The target is an eL19 domain-containing protein of the large ribosomal subunit, from a Candidatus Bathyarchaeota archaeon. Its site lies mainly on the C-terminal helices and basic tail of the sequence shown, which may be one domain of the protein.

Target: MSLKNQRRLAASLLGSGESRIWIDPEETTRVESAITRQEIKSLIDSGRIRLLQKKGVSRHLRFLRDKRQLAPVSYKLLLGMSKGGAFRSRSHVDEYVKAHELQRKR

Starting antibody Fv: VH: EVQLQQSGAELVRPGALVKLSCKASGFTVRNYPMHWVKQRPEQGLEWIGWIFSSYGQIIYDPRFRGKASITADTSSNTAYLQLSSLTSEDAAVYYCATPSASNHLIMSYWGQGTTLTVSA VL: DIQMTQSPSSLFASLGGKVTITCKASQDIDRYLAWFQHKPGKGPRLLIHYASTLQPGIPSRFSGSGSGRDYSFSISNLEPEDIATYYCLQFYANPTFGGGTKLEIK

Binder residues carry the prefix H: (heavy) or L: (light), target residues carry none, and numbering is sequential along each chain. All structures and outcomes are computed predictions, with no laboratory measurement behind them. Each variant is built on the incumbent, the best design so far, and its edits carry forward only if it improves on that design.

## Variant 1

L:Y50R/L:A93E replaces a tyrosine resting against Lys105 and an alanine grazing Pro72 and Val73. The pair is predicted to be binding-neutral. L:Arg50 finds no stable partner and L:Glu93 stays peripheral, suggesting that the tyrosine's contact is dispensable.

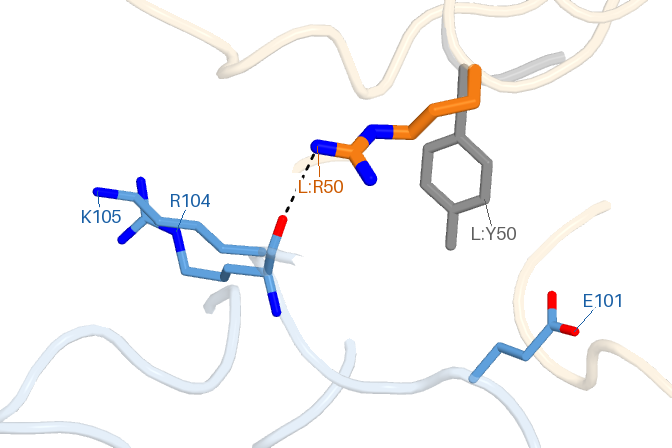
L:Y50R near Glu101, Arg104 and Lys105, with the old side chain gray, the new one orange and target residues blue. These views use one predicted model apiece and draw its polar contacts as dashes; the text goes by what most predictions agree on, which may be fewer bonds.

## Variant 2

H:Y55N/L:R31Y changes a CDR-H2 tyrosine lying on Met81, Gly84 and Ala86, and an arginine that just reaches Arg106. Predicted affinity turns out far lower. No reliable pose emerges, so new contacts cannot be read. Asparagine may be too small and polar to cover the Met81 patch, though neither edit is isolated.

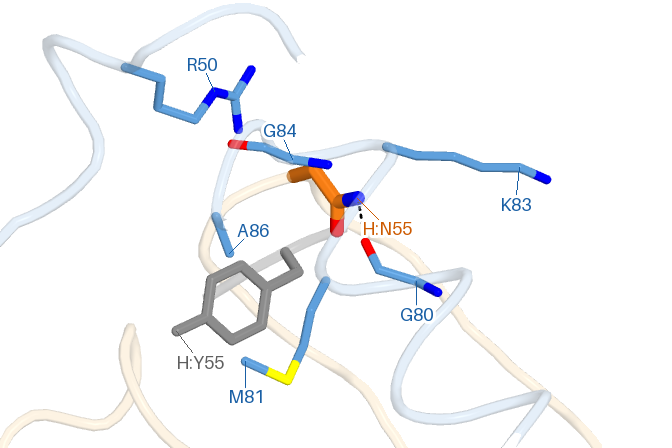
H:Y55N beside Gly80, Met81, Gly84 and Ala86.

## Variant 3

L:D30S/L:Y50S replaces an aspartate salt-bridged to Arg104 and the tyrosine against Lys105. Set against the incumbent, modelled affinity comes out about even. L:Ser30 hydrogen-bonds to Arg104, while L:Ser50 and now L:Tyr32 contact Lys105, which may make up for the missing bridge.

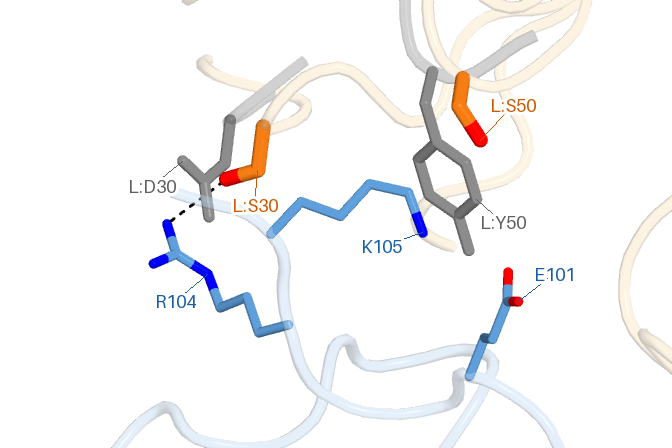
L:D30S/L:Y50S with Glu101, Arg104 and Lys105.

## Variant 4

H:F52G/L:R31N alters a phenylalanine seated on Leu77 and Met81, and the arginine near Arg106. The pair is a predicted loss for binding. H:Gly52 scarcely reaches Leu77, and L:Asn31 has no lasting contact. The pose shifts: L:Tyr32 gains contacts, but H:Tyr55 leaves Met81, and H:Gln57 and H:Ile59 release Lys76. The phenyl ring may help seat the whole CDR-H2 loop.

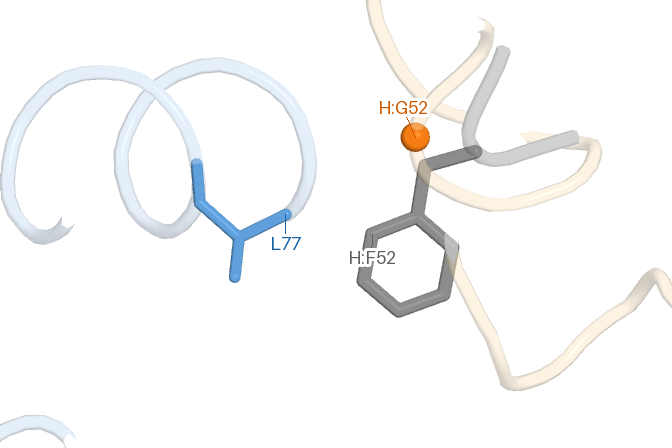
H:F52G beside Leu77, with the old binder laid onto the new pose.

## Variant 5

L:D30S/L:N94D changes the aspartate paired with Arg104 and an asparagine hydrogen-bonded to Lys76. Computed affinity turns out higher, and this variant becomes the incumbent. L:Asp94 forms a salt bridge with Lys76, L:Ser30 hydrogen-bonds to Arg104, and L:Tyr32 gains packing and a backbone hydrogen bond at Lys105. A carboxylate plausibly suits the lysine better than a neutral amide does, but the gain belongs to the pair.

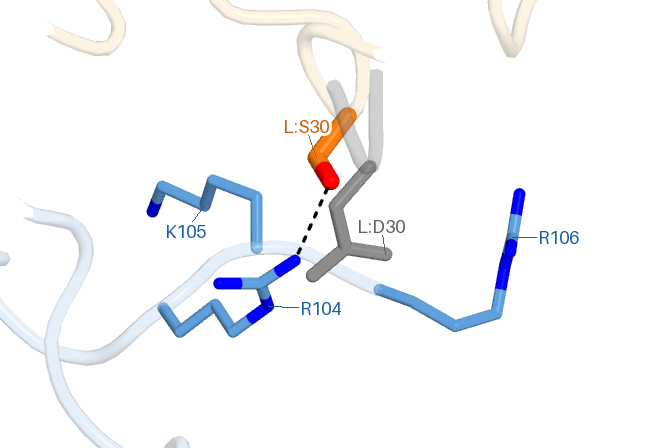
L:D30S with Arg104, Lys105 and Arg106.

## Variant 6

H:H104Y/L:Y50E replaces a histidine that hydrogen-bonds to Tyr96 and leans on His100, plus the tyrosine against Lys105. Predicted affinity comes out behind the incumbent's. H:Tyr104 contacts Leu77 and His100 without the Tyr96 bond. L:Glu50 bridges to Lys105 but sits near Glu101, where repulsion may cancel the benefit.

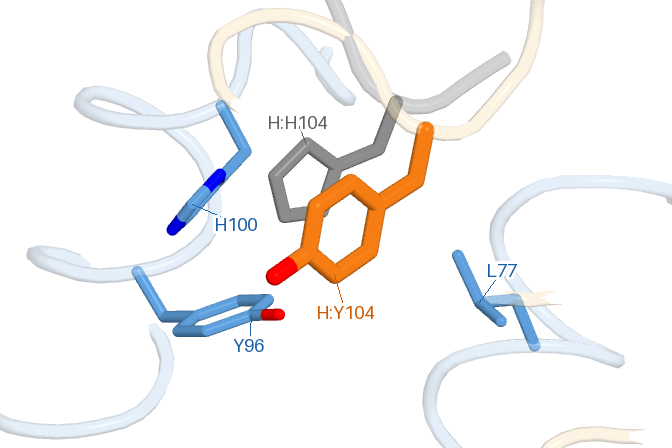
H:H104Y among Leu77, Tyr96 and His100.

## Variant 7

H:Y55E/L:D94Y changes the tyrosine on the Met81 patch and the aspartate bridged to Lys76. The pair is a large predicted loss for binding, and no dependable pose results. Placing a charge on a nonpolar patch and removing a salt bridge could both contribute.

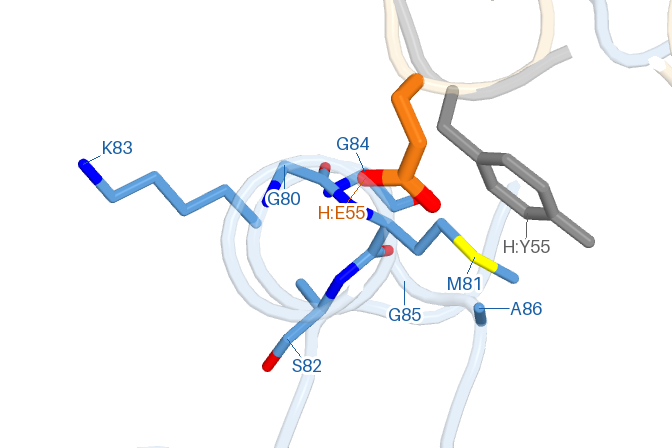
H:Y55E near Met81, Gly84 and Ala86, with the variant laid onto the earlier design's pose.

## Variant 8

L:R31Y/L:A93S alters two marginal residues, one near Arg106 and the other near Pro72 and Val73. Modelled affinity turns out higher, and both edits are kept. L:Tyr31 lies against Arg106, while L:Ser93 stays marginal. L:Ser30 moves its hydrogen bond from Arg104 to the Lys105 backbone, and L:Tyr92 also leaves Arg104. An aromatic ring plausibly suits this basic tail better than another positive charge, although the serine may contribute too.

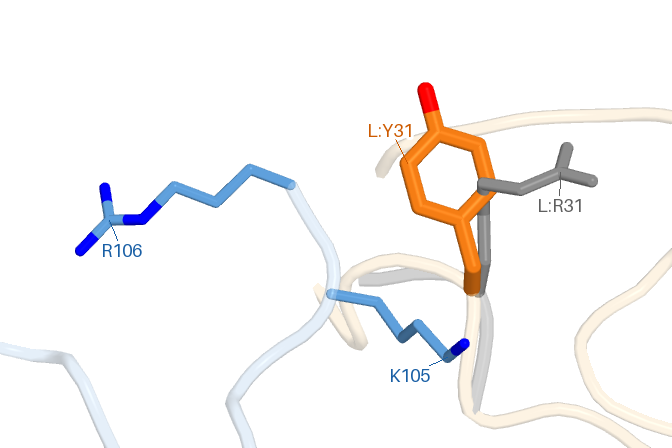
L:R31Y beside Lys105 and Arg106.

## Variant 9

H:H104Y/L:D94Q replaces the histidine at Tyr96 and His100, and the aspartate paired with Lys76. Against the incumbent, computed affinity comes out behind. H:Tyr104 rests only on Leu77, and L:Gln94 hardly reaches Lys76. Losing the polar contacts at either position could explain the decline.

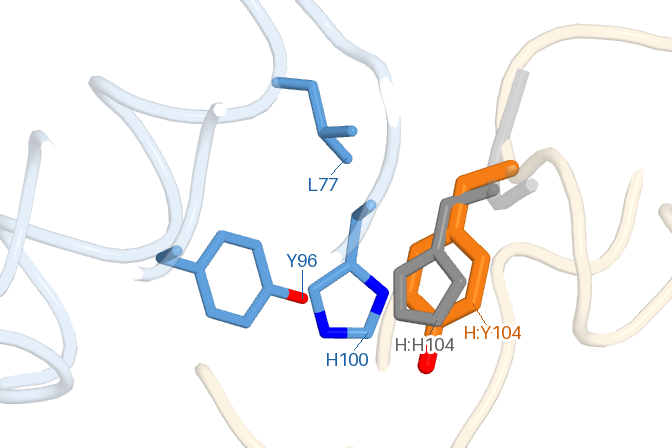
H:H104Y with Leu77, Tyr96 and His100.

## Variant 10

H:L105Y/L:F91M changes a leucine nestled against Val73 and Leu102, and a phenylalanine skimming Val73. The pair is a large loss for predicted binding. H:Tyr105 keeps only Leu102, L:Met91 stays marginal, and L:Tyr32 also loses Val73. H:His104 gains a hydrogen bond to His100, and L:Ser30 returns to Arg104. Disturbed packing around Val73 is a likely cost.

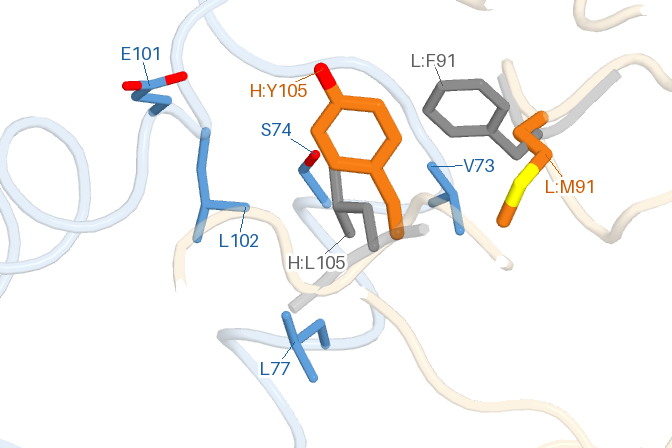
H:L105Y/L:F91M near Val73, Leu77 and Leu102.

## Variant 11

H:L105F/L:Y32N replaces the same leucine and a tyrosine that contacts Ala71, Val73 and Lys105 while hydrogen-bonding to the Gln103 and Lys105 backbone. Expected affinity turns out lower. H:Phe105 sits on Val73 and Leu77, L:Asn32 holds no contact, and H:Trp50 loses Val73. New hydrogen bonds from CDR-H3 to His100 and Glu101 apparently cannot make up for these changes.

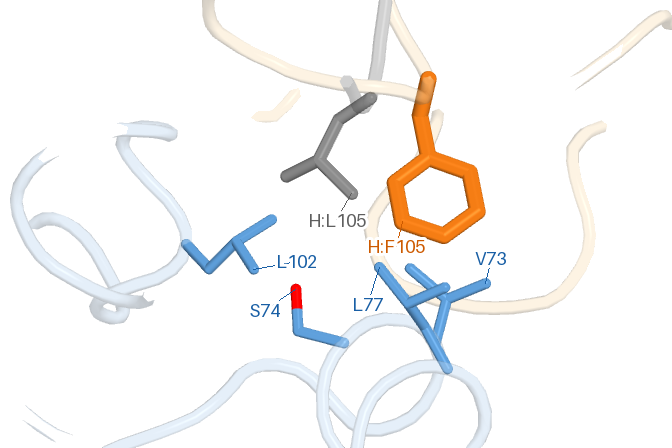
H:L105F near Val73, Leu77 and Leu102, with the old binder laid onto the new pose.

## Variant 12

H:S54R/H:H104L alters a serine with no stable contact and the histidine at Tyr96 and His100. Predicted affinity comes out ahead, making this variant the incumbent. H:Leu104 meets Leu77, while H:Arg54 lies near the like-charged Arg50, which does not explain a gain. Leucine may fit beside Leu77 better than the bulkier tyrosine does, but the two edits are not separated.

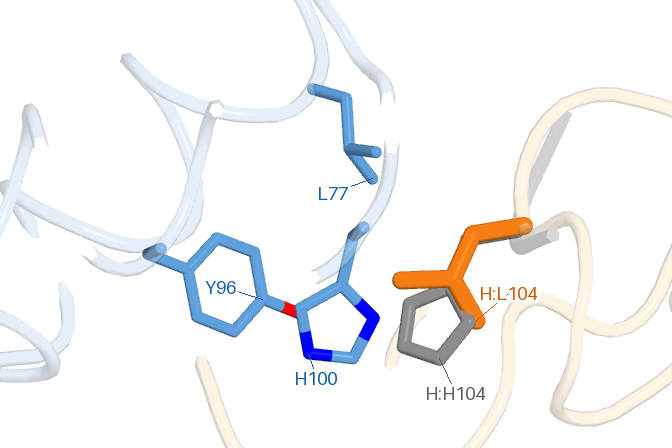
H:H104L among Leu77, Tyr96 and His100, with the old binder laid onto the new pose.

## Variant 13

H:F52L/L:S93D changes the phenylalanine on Leu77 and Met81, and the serine bordering Pro72 and Val73. The pair is modelled as binding-neutral. H:Leu52 only brushes those two helix residues, H:Trp50 loses Val73, and H:Arg30 loses its salt bridge to Asp24. In return, L:Asp93 contacts Pro72 and bridges to Lys76, and H:Leu104 reaches His100, so gains and losses may cancel.

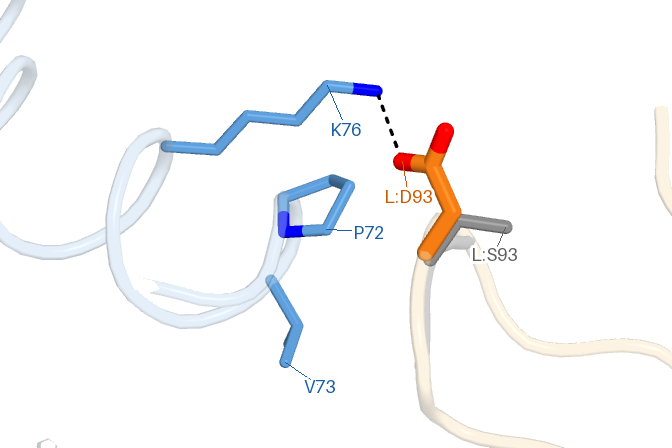
L:S93D beside Pro72, Val73 and Lys76.

## Variant 14

L:Y32D/L:Y92I replaces the tyrosine spanning Ala71, Val73 and the tail, and another that covers Ala71 and Pro72 and bonds backbone-to-backbone with Val73. Computed affinity turns out far lower. L:Asp32 only grazes Ala71 and Lys105, while L:Ile92 keeps Ala71 and the backbone bond but loses Pro72. The missing aromatic packing probably outweighs new heavy-chain contacts with Glu27 and Ser46.

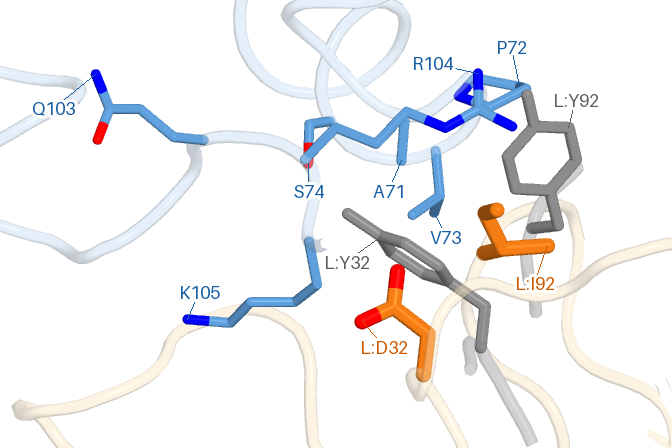
L:Y32D/L:Y92I with Ala71, Pro72, Val73, Gln103 and Lys105.

## Variant 15

L:Y32K/L:Y50E changes both tyrosines that contact Lys105. Modelled affinity comes out far behind the incumbent's. L:Lys32 merely skirts Glu101 and Gln103, and H:Arg30 loses Asp24. L:Glu50 bridges to Lys105 and H:Leu105 adds Ser74 and Leu77, yet these seem a poor exchange for the packing and backbone bonds of L:Tyr32.

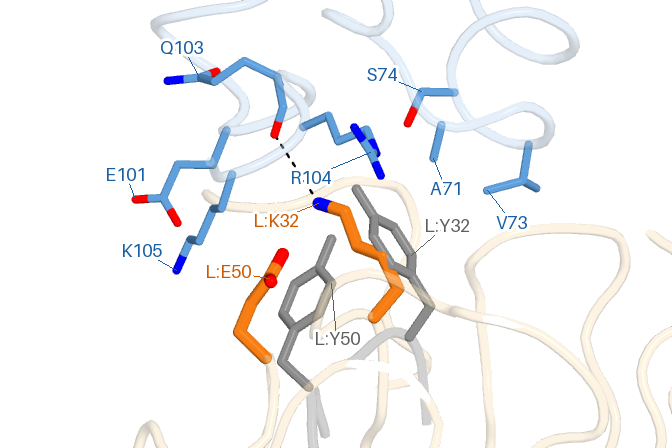
L:Y32K/L:Y50E with Ala71, Val73, Glu101, Gln103 and Lys105.

## Variant 16

H:L105F/L:Y32G alters the leucine on Val73 and Leu102, and the tyrosine linking Val73 to the tail. The pair is a large predicted loss for binding. H:Phe105 contacts Val73, Ser74, Leu77 and Leu102, and L:Ser30 reaches Arg104, but L:Gly32 has no steady partner and H:Arg30 loses Asp24. Broader packing by phenylalanine apparently cannot replace what the tyrosine supplies.

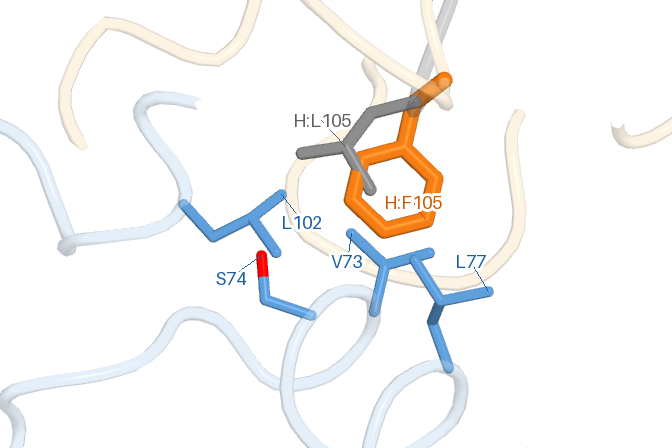
H:L105F among Val73, Ser74, Leu77 and Leu102.

## Final design

Variant 12 is the best overall and is predicted to bind far better than the starting Fv. It carries H:S54R/H:H104L/L:D30S/L:R31Y/L:A93S/L:N94D.

Final sequence: VH: EVQLQQSGAELVRPGALVKLSCKASGFTVRNYPMHWVKQRPEQGLEWIGWIFSRYGQIIYDPRFRGKASITADTSSNTAYLQLSSLTSEDAAVYYCATPSASNLLIMSYWGQGTTLTVSA VL: DIQMTQSPSSLFASLGGKVTITCKASQDISYYLAWFQHKPGKGPRLLIHYASTLQPGIPSRFSGSGSGRDYSFSISNLEPEDIATYYCLQFYSDPTFGGGTKLEIK

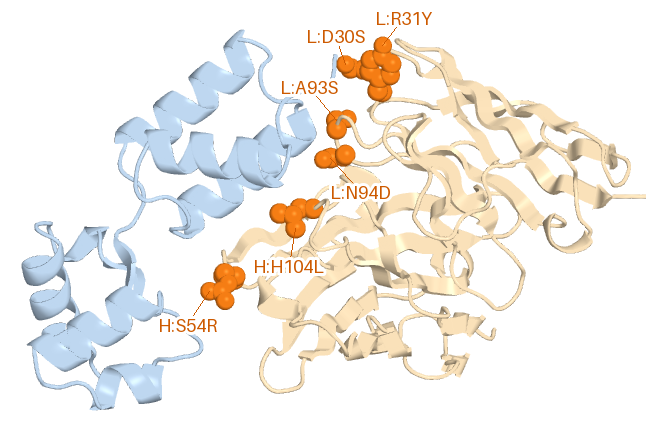
The whole final complex, with the target pale blue, the binder pale orange and side chains that differ from the start as orange spheres.

## What the target wants

Because all edits come in pairs, preferences at single positions are inferences. Along the helix from Val73 to Met81 and just beyond, the predictions favor nonpolar cover from H:Trp50, H:Phe52, H:Tyr55, H:Leu104 and H:Leu105. Leucine is tolerated at H:52 alongside L:Asp93. Lys76 is best matched by a carboxylate, supplied by L:Asp94.

Elsewhere on the light chain, the predictions favor tyrosines: L:Tyr32 joining Val73 to the tail backbone, L:Tyr92 on Ala71 and Pro72, and L:Tyr31 on Arg106. Serine suffices at L:30, and L:50 and L:93 accept several side chains.

The predictions disfavor every variant that replaces L:Tyr32 or H:Tyr55, removes the charge of L:Asp94, reduces H:52 to glycine, or puts tyrosine at H:104 or an aromatic ring at H:105. Glutamate at L:50 also appears only in losing variants, so a new salt bridge to the tail should not come at the expense of existing packing.